Designing an antibody Fv against an AraC-type arabinose-binding/dimerisation domain

This site confronts a binder with mixed chemistry: loops carrying acidic and basic side chains lie beside strands with nonpolar ones. Covering such a surface means displacing water from charged and polar groups, which is costly unless they find new partners. The target is an AraC-type arabinose-binding/dimerisation domain-containing protein from Balneolales, and the sequence used may be just one domain of it.

Target sequence: MAVRCEITYPSGDQFPERGILSETVHKNDHTALVVMHLAPGEELNEHTSKFPVWIQTMDGQGVLKTPTEEHEMRPGTWIFLNPSEEHAVYPSGDRILRFALVIMK

Starting Fv: VH: QVQLQESGPGLVKPSETLSLTCTVSGGSGRSYRVSWVRQPPGKGLEWIGYINSGGGAYYNPSLKSRLTISVDMSKSQFSLTLSSATAADTAVYYCARPGPKSYVNNLGYWGQGTLVTVSS VL: DIVMTQSPLSLPVTPGEPASISCRSSQSLENEYDENDLAWYLQKPGQSPQLLIYLASKRASGVPDRFSGSGSGTDFTLKISRVEAEDVGVYYCMQYLEQPLTFGQGTRLEIK

The structures and binding effects described here are computed estimates that only experiments could confirm. Binder residues carry H: for the heavy chain or L: for the light chain and are numbered sequentially along each; residues without a prefix belong to the target. Each round alters the running best, initially the starting Fv, and is compared with it.

In round 1, L:N31→Y is predicted to diminish binding, so the starting Fv stays. The original CDR-L1 asparagine makes a backbone hydrogen bond with K27. The tyrosine cannot be placed reliably in the modelled complex, which leaves the cause uncertain.

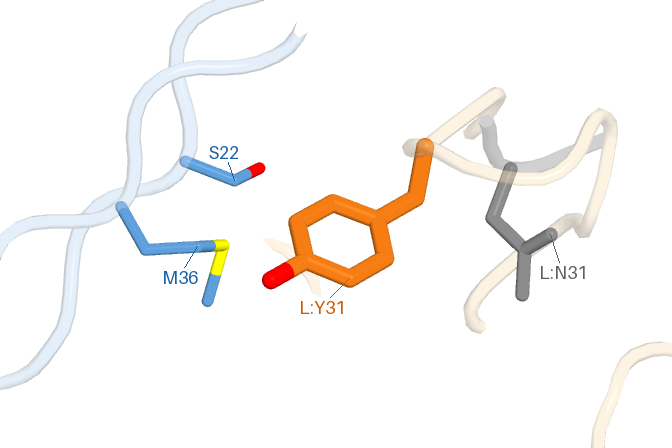
The L:N31→Y substitution, with the old side chain in gray, the new one in orange and target residues S22 and M36 in blue. The close-ups each come from a single predicted structure, whose polar contacts are dashed; the text follows the consensus of the predictions, so the two can differ.

Round 2 makes H:Y103→G, which is predicted to boost binding and gives a new running best. The CDR-H3 tyrosine rests against the target's H47, whereas glycine only grazes N45, and the salt bridge from H:K101 to E86 disappears. These losses do not explain the gain; a smaller, more flexible residue may let the loop settle more comfortably.

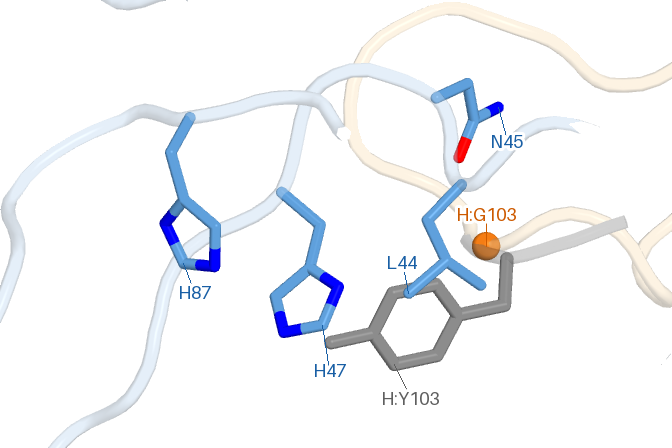
H:Y103→G with target residues L44, N45, H47 and H87.

Round 3 combines H:S53→G, H:G103→S and L:Y33→F; predicted binding is essentially unchanged, and none is kept. H:53 in CDR-H2 still just brushes G41, as H:103 does N45. Phenylalanine in CDR-L1 preserves the tyrosine's packing against S49 and I103 and adds L101, suggesting that the ring matters more than its hydroxyl at this stage.

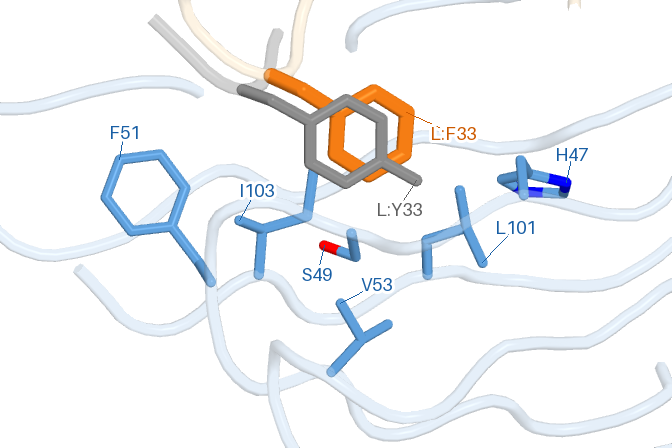
L:Y33→F with target residues including S49, L101 and I103.

Together, H:S31→G and L:D34→G in round 4 are predicted to diminish binding sharply and are discarded. Beforehand, the CDR-H1 serine has a backbone hydrogen bond with E43, while the CDR-L1 aspartate forms salt bridges with K27 and K105 and leans on F51. Neither glycine has a dependable modelled position. Losing the acid beside the lysines is a plausible cause, but the effects of the substitutions cannot be separated.

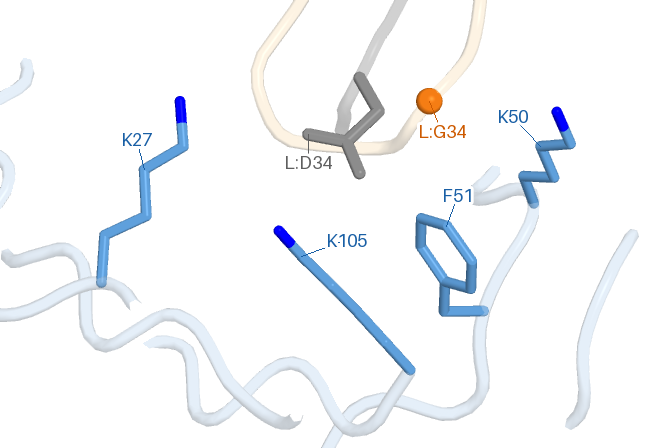
L:D34→G with target residues K27, K50, F51 and K105.

Round 5 brings H:V104→T, L:D34→E and L:E98→S, a set that is predicted to boost binding and is carried forward. In CDR-H3, valine simply lies against N45, whereas the similarly sized but polar threonine hydrogen-bonds to the backbone of E43 and N45. The longer glutamate retains the lysine salt bridges and the F51 contact, adding packing against K27 and K105 and a backbone hydrogen bond with K50. L:98 in CDR-L3 has no persistent contact in either form. No single substitution can take the credit.

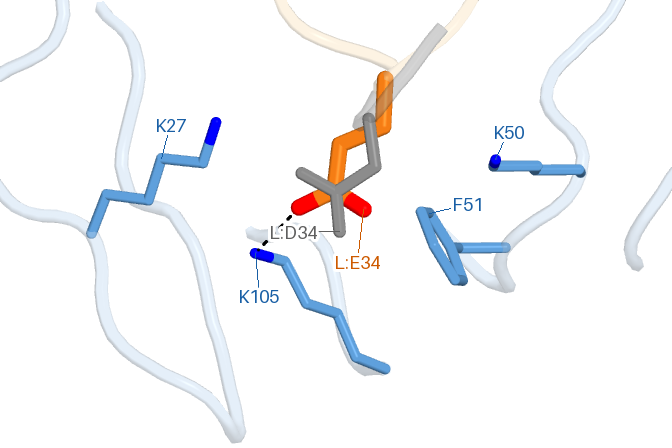
L:D34→E alongside target residues K27, K50, F51 and K105.

In round 6, L:E34→R is predicted to diminish binding greatly, and glutamate stays. The arginine's placement is unresolved, but it replaces the partner of K27 and K105 with a positive charge like their own, so repulsion is a likely explanation.

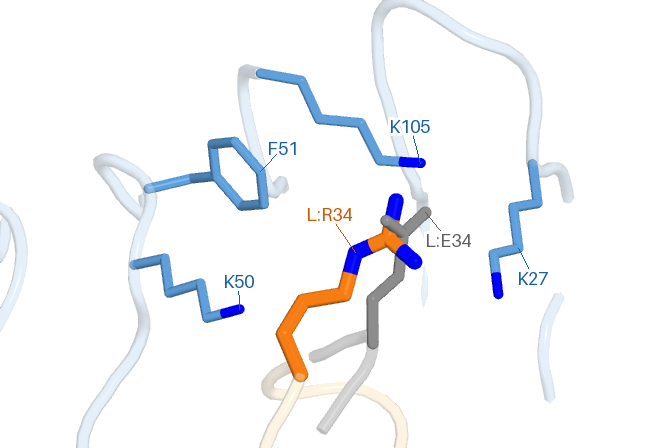
L:E34→R with target residues K27, K50, F51 and K105.

L:E32→H, in round 7, is predicted to boost binding and joins the running best. Glutamate at this CDR-L1 position touches V34; histidine also reaches M36 and L101 and hydrogen-bonds to S22. A largely uncharged ring could suit this nonpolar strand surface. However, H:R30 also gains salt bridges with E43 and E46, and CDR-H2 contacts around R18 rearrange, so the benefit may not be local.

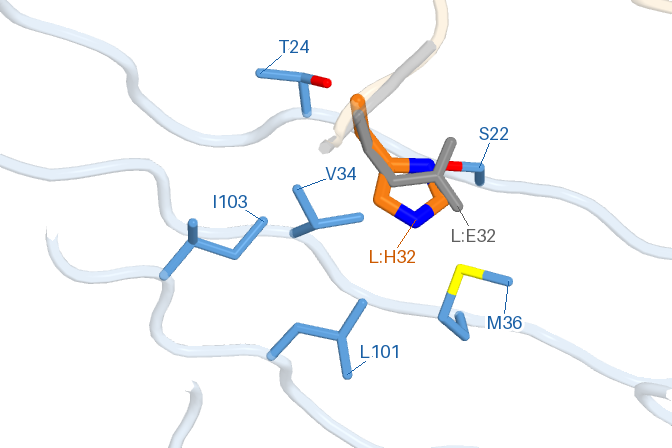
L:E32→H with target residues including S22, V34, M36 and L101.

Round 8 pairs H:G54→A with L:E35→N. The pair is predicted to boost binding, and both are kept. The CDR-H2 alanine skims P40 and G41, little more than glycine does at G41. In CDR-L1, asparagine turns a marginal contact with T48 into a hydrogen bond to its backbone. Nearby, L:Y33 gains packing and a hydrogen bond with the target's H87, although L:H32 lets go of S22 and L:E34 of F51. A better-seated CDR-L1 is one reading, but neither substitution is tested alone.

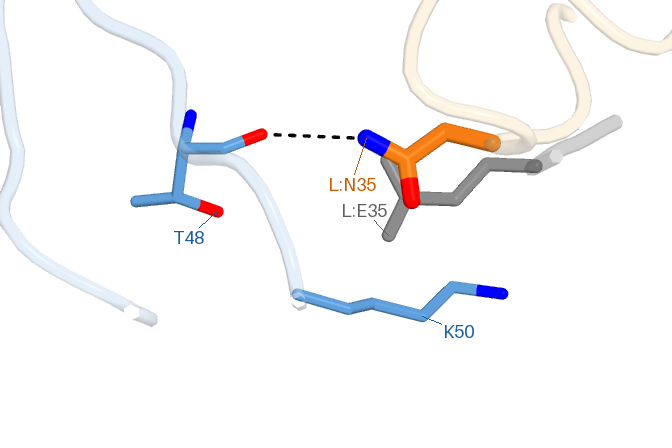
L:E35→N with target residues T48 and K50.

With H:G99→Y in round 9, predicted binding holds about level, and glycine remains. This CDR-H3 glycine has a backbone hydrogen bond with N45, which tyrosine trades for a glancing contact. The added ring apparently finds nothing useful to cover.

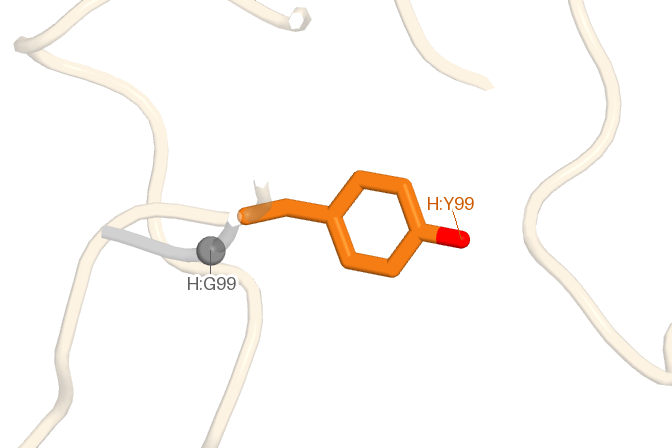
H:G99→Y, with no target residue near enough to be drawn.

Round 10 tries L:Y33→R, which is predicted to diminish binding and is dropped. Tyrosine nestles among the target's H47, T48, S49, V53, H87, L101 and I103, with a hydrogen bond to H87. Arginine retains only S49 and L101, and H:R30 loses its hydrogen bond to Y90. A flexible, charged chain probably fills this partly nonpolar recess less well than an aromatic ring.

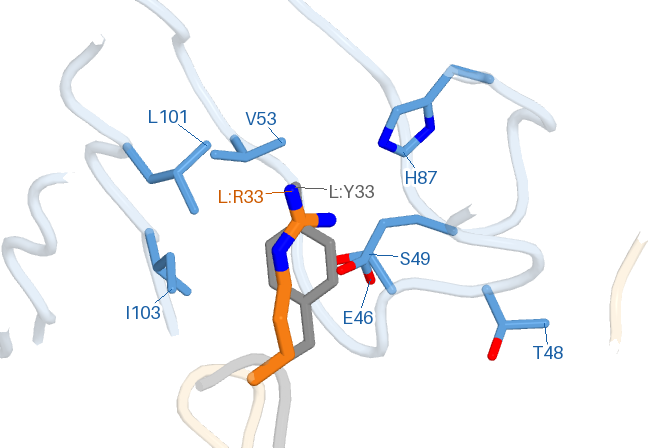
L:Y33→R with target residues including S49, V53, H87, L101 and I103.

In round 11, L:E34→W is predicted to diminish binding, leaving the running best as it is. Tryptophan spreads over K27, A32, F51, I103 and K105 and makes a backbone hydrogen bond with K50. It cannot form the lysine salt bridges, though, and L:Y33 loses touch with V53. Broader packing seems a poor exchange for complementary charge here.

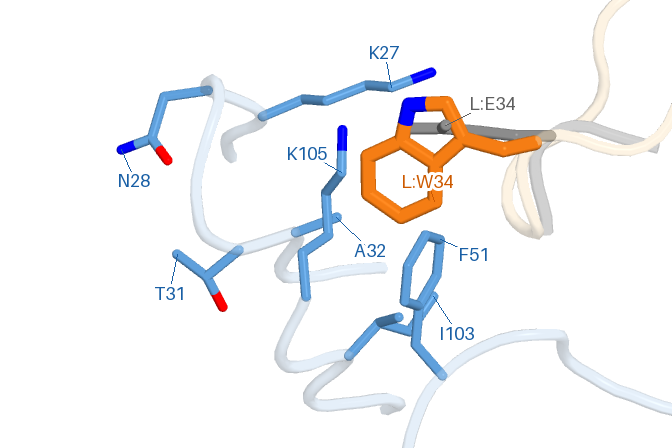
L:E34→W with target residues including K27, A32, F51, I103 and K105.

The round 12 substitution, H:G56→N, is predicted to boost binding and is adopted. Glycine has no lasting contact with the target, while asparagine hydrogen-bonds to the backbone of P40. Elsewhere in CDR-H2, H:S53 gains a hydrogen bond to the G41 backbone and H:Y58 settles against E17 and G19. The new amide may help anchor the whole loop.

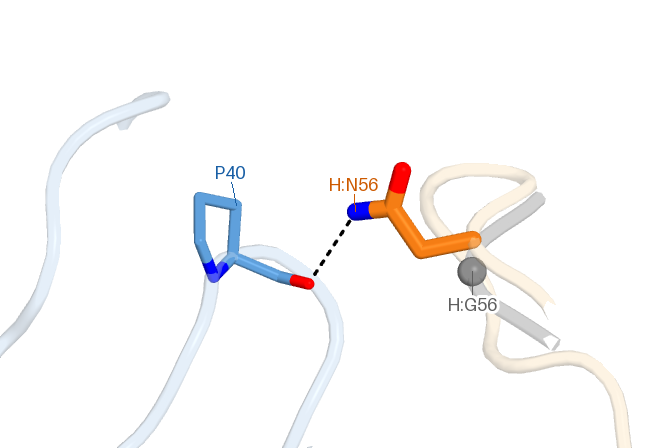
H:G56→N with target residue P40.

L:N36→Y makes little difference to predicted binding in round 13 and is not retained. Neither residue at this CDR-L1 position engages the target consistently. H:G103 loses a backbone hydrogen bond with N45 and L:H32 its contact with V34, without evident cost.

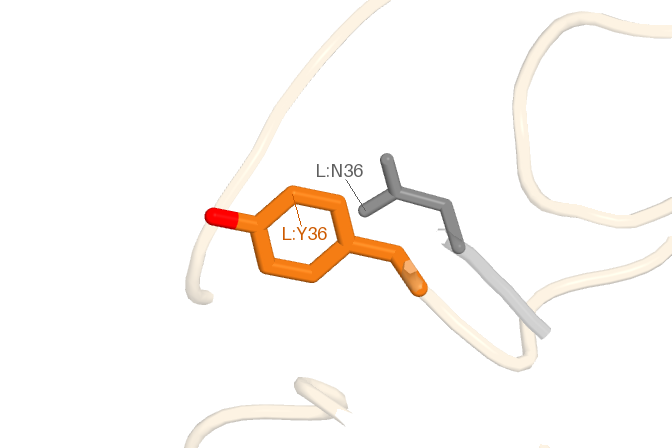
L:N36→Y, with no target residue within drawing distance.

Round 14 makes the reversion L:H32→E, which is predicted to leave binding about the same; histidine stays. Glutamate holds on to V34 and M36 but gives up L101 and the hydrogen bond to S22, while H:R30 loses its salt bridge with E46 and hydrogen bond to Y90. Set against round 7, this suggests that histidine's advantage depends on the surrounding design.

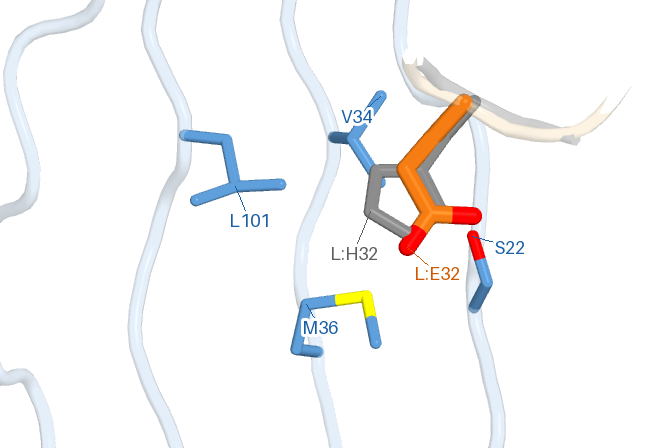
L:H32→E with target residues S22, V34, M36 and L101.

In round 15, L:E34→D has no appreciable effect on predicted binding, so glutamate is retained. Either acid forms salt bridges with K27 and K105. Charge thus appears to matter more than length, a further reason not to attribute the gain of round 5 to glutamate alone.

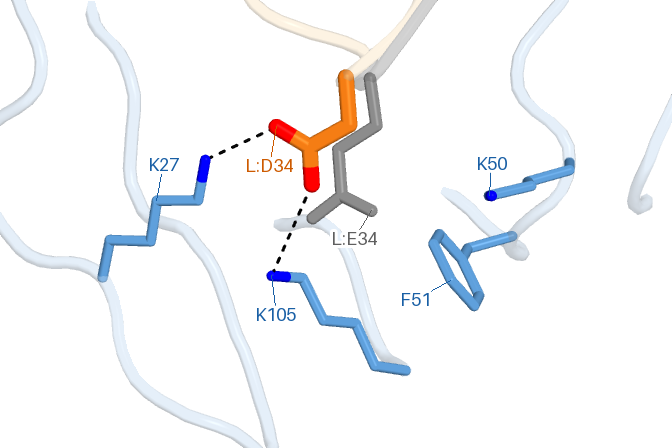
L:E34→D with target residues K27, K50, F51 and K105.

H:N52→S, in round 16, is predicted to diminish binding severely and is rejected. This CDR-H2 asparagine lies against G41 and E42 and hydrogen-bonds to E42 and the P40 backbone. Serine scarcely reaches any of them. H:Y50 also loses its hold on E42, and H:S53 its hydrogen bond to G41. The amide's reach and bonding pattern probably organize a network that a short hydroxyl side chain cannot sustain.

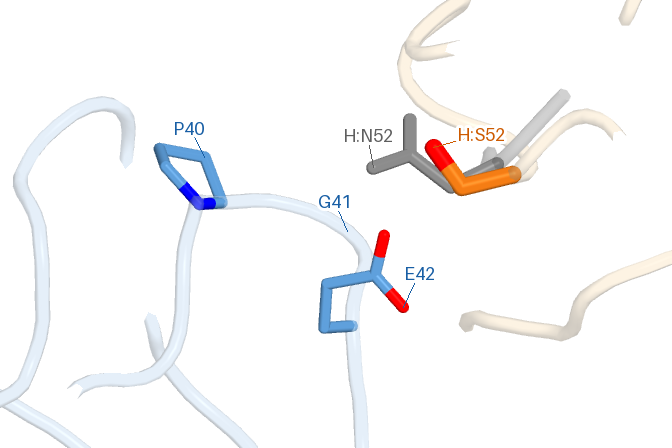
H:N52→S with target residues P40, G41 and E42.

Round 17 introduces H:A54→W and L:Q99→E, a combination that is predicted to diminish binding and is set aside. Tryptophan extends alanine's contact with P40 to G41, G93 and D94. In CDR-L3, glutamate keeps glutamine's packing against R18 and adds a salt bridge and a backbone hydrogen bond to it. Meanwhile H:Y50 loses its packing and hydrogen bond with E42, and H:R30 its salt bridge with E46. These losses may outweigh the gains, though which substitution is responsible is unknown.

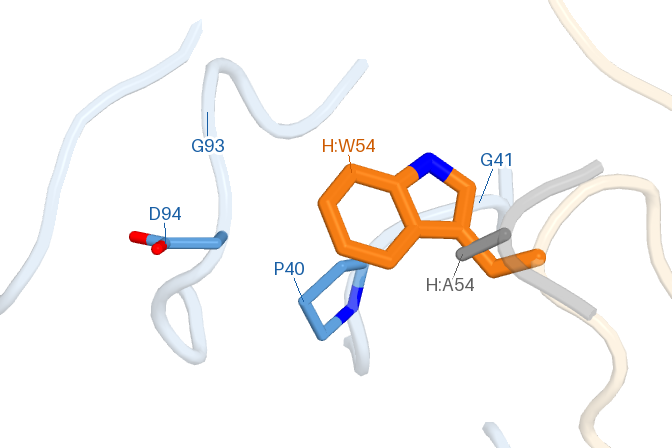
H:A54→W with target residues P40, G41, G93 and D94.

The overall best is the design from round 12. It carries H:G54→A, H:G56→N, H:Y103→G, H:V104→T, L:E32→H, L:D34→E, L:E35→N and L:E98→S. Together these are predicted to boost binding greatly over the starting Fv, and the interface is modelled with confidence.

Final Fv: VH: QVQLQESGPGLVKPSETLSLTCTVSGGSGRSYRVSWVRQPPGKGLEWIGYINSAGNAYYNPSLKSRLTISVDMSKSQFSLTLSSATAADTAVYYCARPGPKSGTNNLGYWGQGTLVTVSS VL: DIVMTQSPLSLPVTPGEPASISCRSSQSLENHYENNDLAWYLQKPGQSPQLLIYLASKRASGVPDRFSGSGSGTDFTLKISRVEAEDVGVYYCMQYLSQPLTFGQGTRLEIK

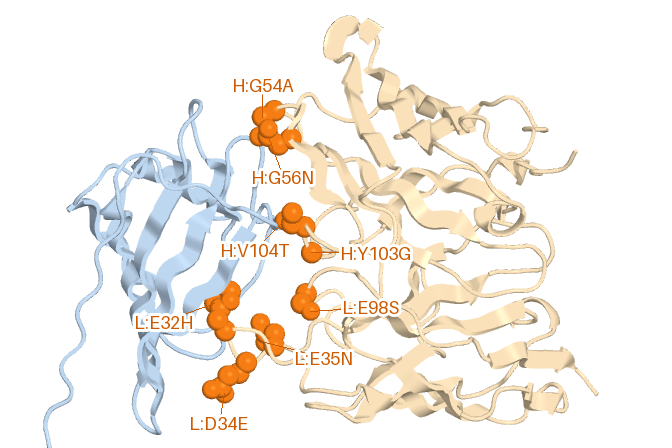
The whole final complex, with the target in pale blue, the binder in pale orange and side chains that differ from the start as orange spheres.

Against this target, the predictions favor a heavy chain that meets the loop from P40 to E46 with well-placed polar groups. Asparagine at H:52 is central, and asparagine at H:56 adds a bond to the target backbone. H:R30, H:R33 and H:Y50 engage the loop's glutamates, although they are never varied. A small residue is favored at H:103. Threonine at H:104, like asparagine at L:35, also bonds to the target backbone, but each is supported only as part of a combined change.

In the light chain, the predictions favor an acid of either length at L:34, facing K27 and K105, and an aromatic ring at L:33, against S49, L101 and I103. Histidine fits at L:32, though glutamate does about as well in the final design. The changes to avoid are removing or reversing the charge at L:34, arginine at L:33, tyrosine at L:31, serine at H:52, and the pairing of tryptophan at H:54 with glutamate at L:99. Extra packing from a bulky side chain is not favored when it comes at the expense of established salt bridges and hydrogen bonds.